Shaping a minibinder for the RecR Toprim domain

How does a small protein grip a surface that mixes an exposed strand edge, greasy side chains and charges of both signs? It has to pair backbone with backbone and cover the hydrophobic patches without stranding a polar group. That is the problem posed by this site on the Toprim domain of recombination protein RecR from Sphingopyxis alaskensis.

The target sequence is: RSLCVVEEVSDLWALDKSRLFPGKYHVLGGRLSALEGVRPQDLSIDALVTRVAAGGIDEVVLAMNATLEGQTTAHYLAERLEGYPVRLTQLAHGLP

The starting binder, 64 residues long, is: SSEKLKKRLKRIMEQIKELFAENGEDASEALKKLEEAYEEHLESGESKEVTIKLGNIEFIITLN

Backbone model:
């Protein structure tokens, strides 16, 4: 069972139109940004970790935008999910 | 903060309208679920999750 993580709802229709990942999505609500003051607690990261910790998820697909902030966010998530029995996969997708 | 959440919610609702319209669907039920969850969040102070389905996808919005 796979869970796809995206930054925003607008990313869903780009992924859905390309049919890259039909299924269940977790929307973070943004991206980590020191410039804009967006911190981990401002995003749906704890909820993601809790969902993974509850079990029943075999794979987490990190579908962040191909930006510095997207890479930063993906790296943070990978660290938070370290130690759980899930496969982490990065999905390369273009910016909308 | 309350201002950050309110601004983010407005943005999320607009994106949901666009997503549903692109798929020929009406977003009214999904937006109503989000508005109700937002009111519950304001009342309880607790984090709320809303699951929204559109065709073969299911996505989760957290209000915190």
């Amino acid at each position: 069972r796979s869970l796809c993580v995206v930054e925003e709802v607008s990313d869903l229709w780009a992924l859905d139109k390309s049919r890259l990942f039909p299924g269940k999505y977790h929307v973070l609500g943004g991206r980590l940004s020191a410039l804009e003051g967006v911190r981990p607690q401002d995003l749906s990261i704890d909820a993601l970790v809790t969902r993974v910790a509850a079990g029943g998820i075999d794979e987490v697909v990190l579908a962040m935008n191909a930006t510095l902030e997207g890479q930063t966010t993906a790296h943070y998530l990978a660290e938070r999910l370290e130690g759980y029995p899930v496969r982490l996969t990065q999905l390369a997708h273009g910016l909308p | 903060s309350s201002e950050k959440l309110k601004k983010r919610l407005k943005r999320i609702m607009e994106q949901i309208k666009e997503l549903f319209a692109e798929n020929g669907e009406d977003a009214s039920e999904a937006l109503k679920k989000l508005e109700e969850a937002y009111e519950e969040h304001l009342e309880s102070g607790e984090s709320k999750e809303v699951t929204i389905k559109l065709g073969n996808i299911e996505f989760i919005i957290t209000l915190n």

Every structure and binding effect here is computed, not measured. The binder lays its first helix against the target and pairs its second strand with a target strand. Each round makes one or more swaps in the incumbent, the best design so far, and is judged against it.

Does Q15M strengthen binding to the target? No, predicted binding gets far weaker. In the binder's first helix, Gln15 hydrogen-bonds to target Glu8 and the backbone of Val9 while resting against Val9 and Ser10. With methionine, the binder has no reliable placement. The likely reason is that a thioether cannot replace the hydrogen bonds of an amide. The starting design stays.

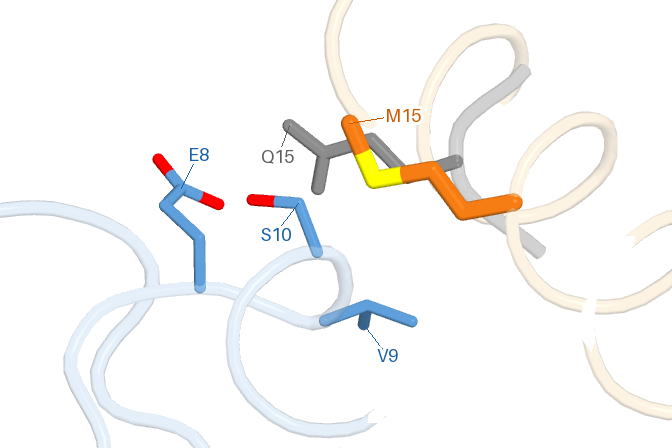
Q15M beside target Glu8, Val9 and Ser10, with the old side chain in gray, the new one in orange and target residues in blue. Dashes in these pictures mark polar contacts in a single prediction; only those that persist from model to model count as bonds in the text.

Would the T62V variant be a stronger or a weaker candidate? Stronger, the prediction suggests. Thr62, on the binder's second strand, touches target Ala47. Valine keeps that contact, also leans on target Ser44 and hydrogen-bonds to it through the backbone. Trading a hydroxyl for a methyl probably improves the fit. Although binder Lys4 loses its hydrogen bond to target Gly37, and binder Glu22 its salt bridge to target Lys17, this variant becomes the incumbent.

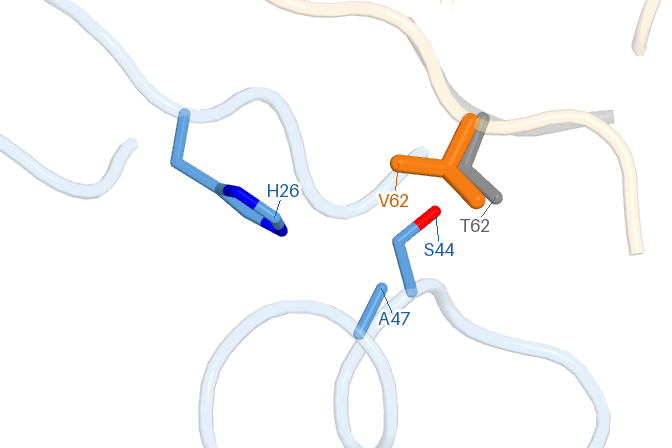
T62V with target His26, Ser44 and Ala47.

Does E22K reduce the binder's affinity? No, it raises the predicted affinity. In the incumbent, this first-helix position lies against target Trp13, and lysine does the same. A long, positive side chain may suit the electron-rich ring better than a carboxylate, though the contacts alone do not show why. Binder Lys4 regains its bond to target Gly37, while binder Glu58 loses a backbone bond to target Gly23. Lys22 is carried forward.

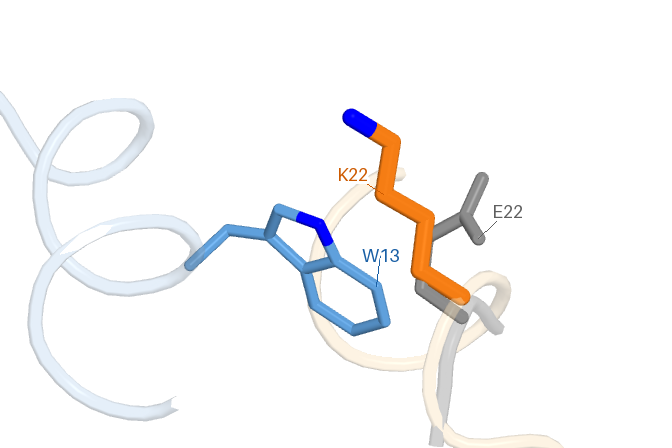
E22K with target Trp13.

True or false: K17R strengthens binding? False; computed binding is essentially unchanged. Neither lysine nor arginine at this spot in the binder's first helix makes lasting contact with the target, and the charge is the same. The incumbent stands.

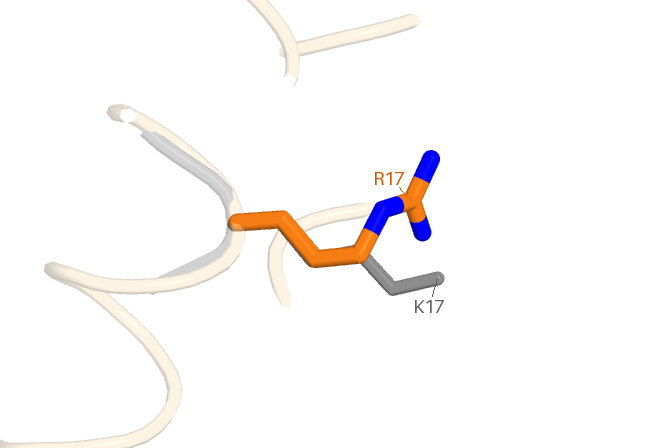
K17R, with no target residue near enough to draw.

Do E49L and F59H together do anything to binding? Yes, they are predicted to weaken it greatly. Glu49, on the binder's first strand, forms a salt bridge with target Arg51, and Phe59, on the second, nestles among target Leu12, Tyr25 and Val27. The variant has no dependable bound arrangement and is dropped. Leucine cannot pair with a charge, and histidine brings polarity to a greasy patch, so either swap or both could be responsible.

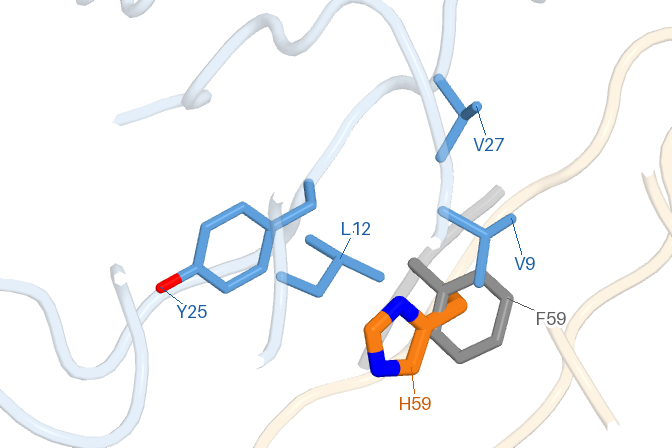
F59H, laid onto the earlier design's pose, with target Val9, Leu12, Tyr25 and Val27.

Does K4R strengthen binding? No, modelled binding gets weaker. Near the start of the binder's first helix, Lys4 forms a salt bridge with target Asp42 and a hydrogen bond to the backbone of target Gly37. Arginine keeps the bridge and presses against Asp42, but loses the hydrogen bond. Its broad, flat tip may be less able to serve both partners, and lysine stays.

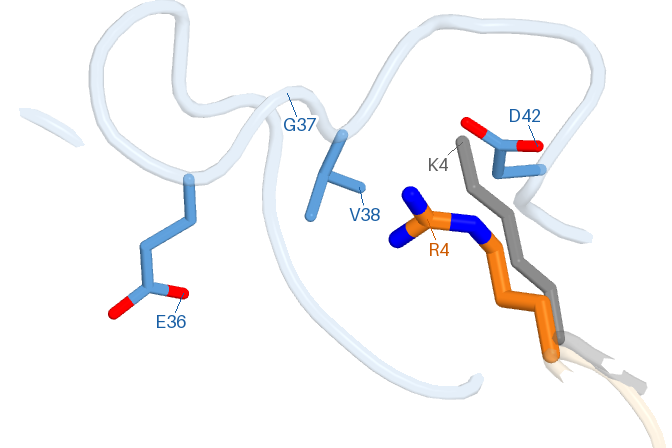
K4R with target Glu36, Gly37, Val38 and Asp42.

Would E14R make a stronger or a weaker candidate? Neither; it is predicted to be equivalent. The swap reverses a charge on the binder's first helix, but neither side chain holds on to the target, which probably explains the indifference. It is not kept.

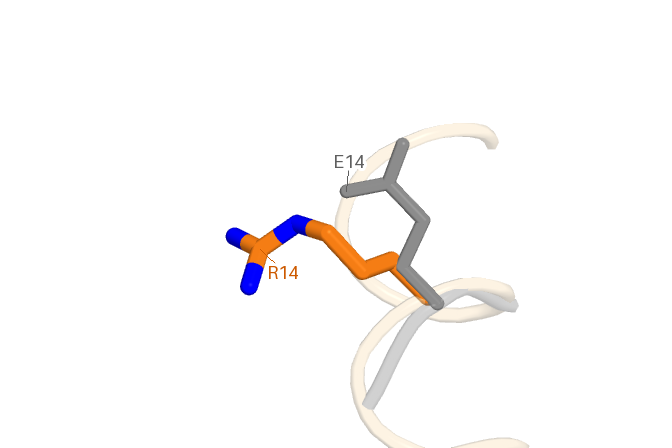
E14R, with no target residue within drawing range.

Do R8K and K22E together reduce affinity? Yes, the computed affinity falls. In the binder's first helix, Lys8 keeps arginine's contact with target Gly29 and its hydrogen bond to the backbone of target Asp42, but no longer lies snugly against Asp42. Binder Glu22 still touches target Trp13, and binder Glu58 recovers its backbone bond to target Gly23. K22E undoes an earlier gain, making it a natural suspect, but this round cannot separate the swaps. Neither is kept.

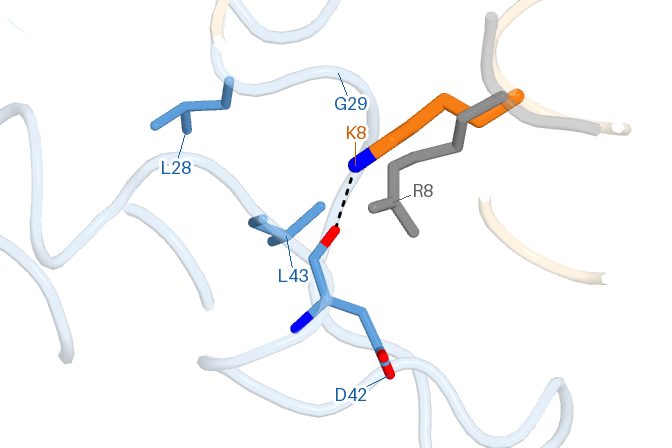
R8K with target Leu28, Gly29, Asp42 and Leu43.

True or false: E49Y with E58S strengthens binding? False; predicted binding gets much weaker. These swaps remove an acid from each of the binder's two strands: Glu49, which pairs with target Arg51, and Glu58, which lies along target Lys24 and pairs with its charge. No trustworthy complex emerges. Losing both salt bridges is a plausible cause, but so are tyrosine's bulk and serine's short reach. The incumbent remains.

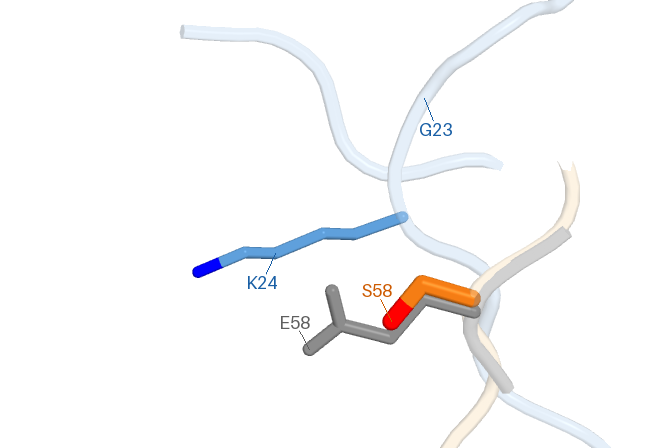
E58S with target Gly23 and Lys24.

Do N23K and S47V do anything to binding at all? Yes, together they strengthen it in the model. In the binder's first helix, Asn23 only grazes target Trp13, whereas lysine lies against the ring and reaches target Asp16 to form a salt bridge. Binder position 47, in a loop, has no lasting target contact before or after. Elsewhere, binder Asn64 gains a hydrogen bond to the backbone of target Leu43, as binder Val62 loses its bond to target Ser44. The lysine offers the more visible explanation, but neither swap is tested alone. Both enter the incumbent.

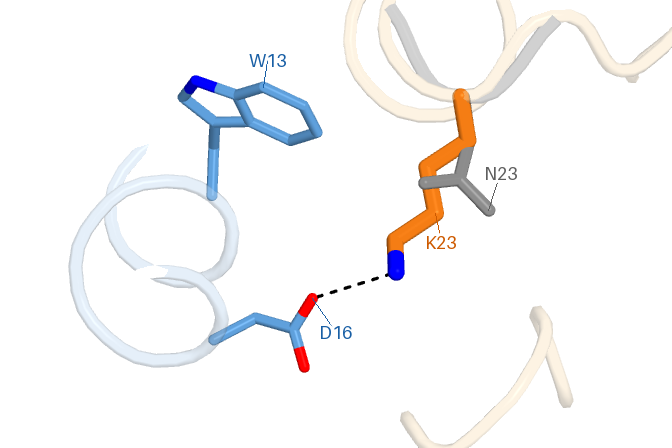
N23K with target Trp13 and Asp16.

Does I57M strengthen binding? No, predicted binding stays about the same. Ile57, on the binder's second strand, sits against target Asp16 and Tyr25. Methionine keeps both and also reaches target Leu12, while binder Gln15 loses its close fit against target Glu8. The extra reach may be offset by the cost of ordering a more flexible side chain. Isoleucine stays.

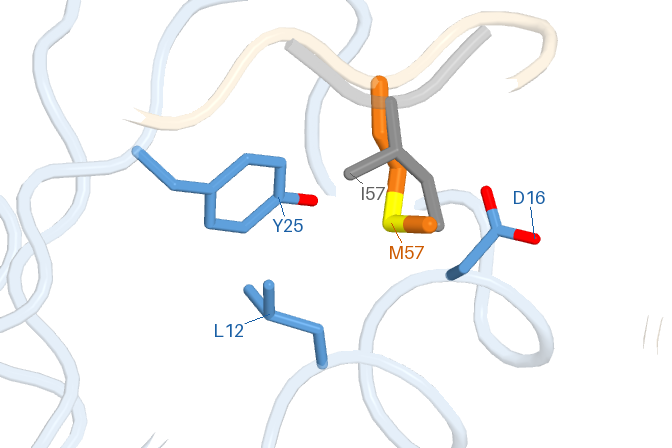
I57M with target Leu12, Asp16 and Tyr25.

Would the E43R variant be stronger or weaker? Neither; its modelled binding looks equivalent. Position 43 is in the binder's second helix and does not steadily engage the target with either charge. The swap is left behind.

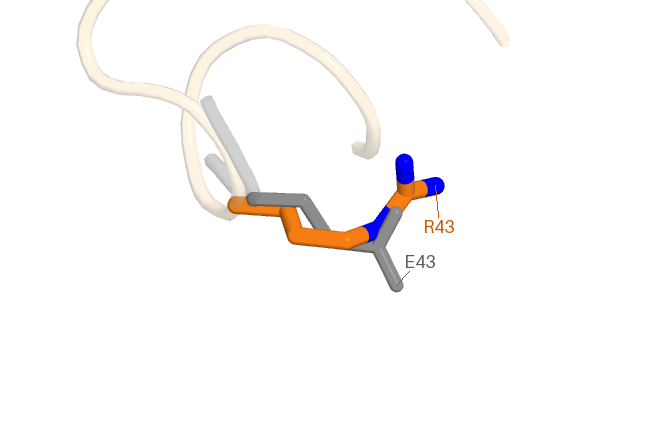
E43R, with no target residue close enough to show.

Does I57Y reduce affinity? Yes, it sharply reduces the predicted affinity. On the binder's second strand, tyrosine still touches target Asp16 and adds hydrogen bonds to it and to the backbone of target Leu12, but gives up isoleucine's contact with target Tyr25. Binder Asn64 loses its bond to target Leu43, while binder Glu58 regains its backbone bond to target Gly23. Since methionine is tolerated here, the trouble may be the rigid, polar-tipped ring, whose new bonds do not repay the lost packing. The incumbent holds.

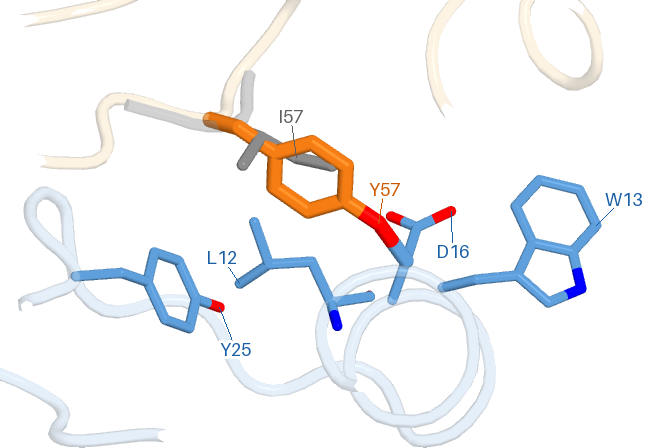
I57Y with target Leu12, Trp13, Asp16 and Tyr25.

True or false: R8K on its own strengthens binding? False; predicted binding is essentially unchanged. From the binder's first helix, either side chain rests on target Gly29 and donates a hydrogen bond to the backbone of target Asp42. This points to K22E as the cause of the earlier paired loss, although the incumbent has changed since. Arg8 is retained.

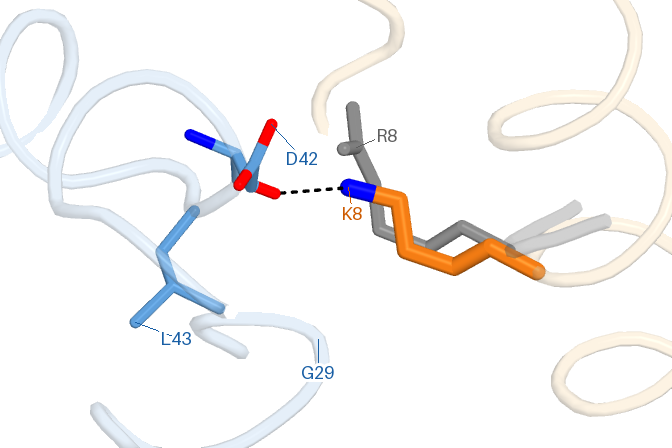
R8K with target Gly29, Asp42 and Leu43.

Does L5T do anything to binding? Not really, it is computed to be neutral. Threonine is smaller and more polar than leucine, but neither has a steady partner on the target from this place in the binder's first helix. Leucine stays.

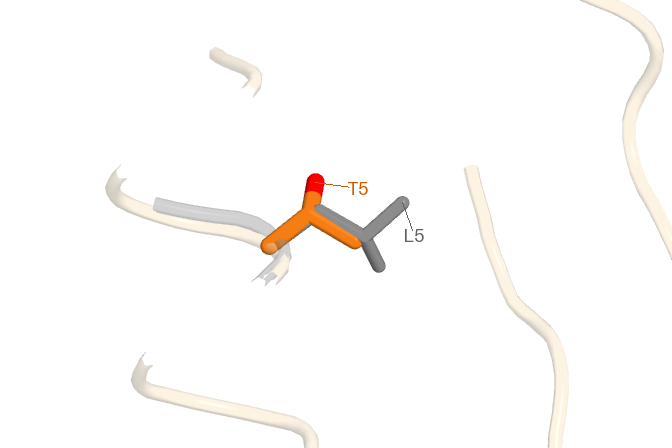
L5T, with no target residue near enough to appear.

Does E58I strengthen binding? No, it is expected to stay about the same. On the binder's second strand, isoleucine gives up the salt bridge to target Lys24, yet still lies against that residue and keeps the backbone bond to target Tyr25. The charge therefore seems dispensable when a sizeable, strand-friendly side chain replaces it. The earlier loss with E49Y and E58S may thus reflect serine's smallness, the change at binder position 49, or both. Glu58 remains.

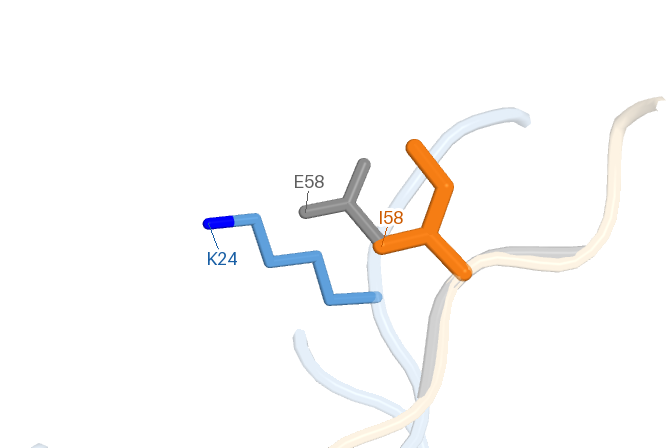
E58I with target Lys24.

Would K7R give a stronger or a weaker candidate? Neither, by prediction. The swap preserves a positive charge on the binder's first helix, and neither residue settles against the target. The incumbent is unchanged.

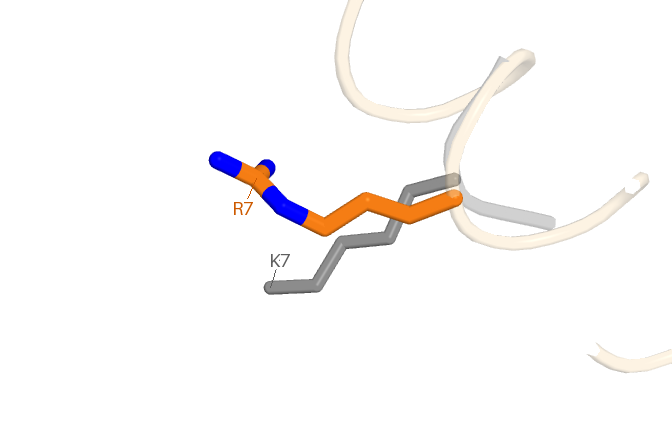
K7R, with no target residue close enough to draw.

Which design comes out best? It is the one carrying T62V, E22K, N23K and S47V, which is predicted to bind far better than the start and has a confidently modelled interface.

Its sequence is: SSEKLKKRLKRIMEQIKELFAKKGEDASEALKKLEEAYEEHLESGEVKEVTIKLGNIEFIIVLN

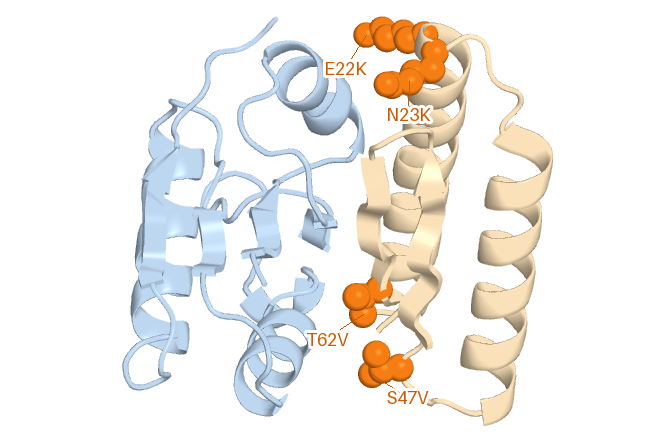
The whole final complex, with the target in pale blue, the binder in pale orange and the side chains that differ from the start as orange spheres.

What does this target want from a binder? Along the binder's first helix, the predictions favor lysine at position 4 near target Asp42, a hydrogen-bonding glutamine at 15 for target Glu8 and Val9, and lysine at 22, and probably 23, beside target Trp13 and Asp16. Binder position 8 accepts arginine or lysine. Binder Arg11 pairs with target Glu8, and binder Ile16 and Leu19 cover the hydrophobic surface around target Val9, though no round tests these three.

On the second strand, the predictions favor backbone pairing with target Tyr25 and Val27, supported by nonpolar side chains: isoleucine or methionine at binder position 57 and valine at 62, with the untested Ile60 and Ile61 between. Position 58 takes glutamate or isoleucine. Binder Phe59 and Glu49 seem worth keeping, though the evidence comes only from paired swaps. The changes to avoid are methionine at 15, tyrosine at 57, arginine at 4 and a return to glutamate at 22, while single swaps at positions without target contact bring no predicted gain.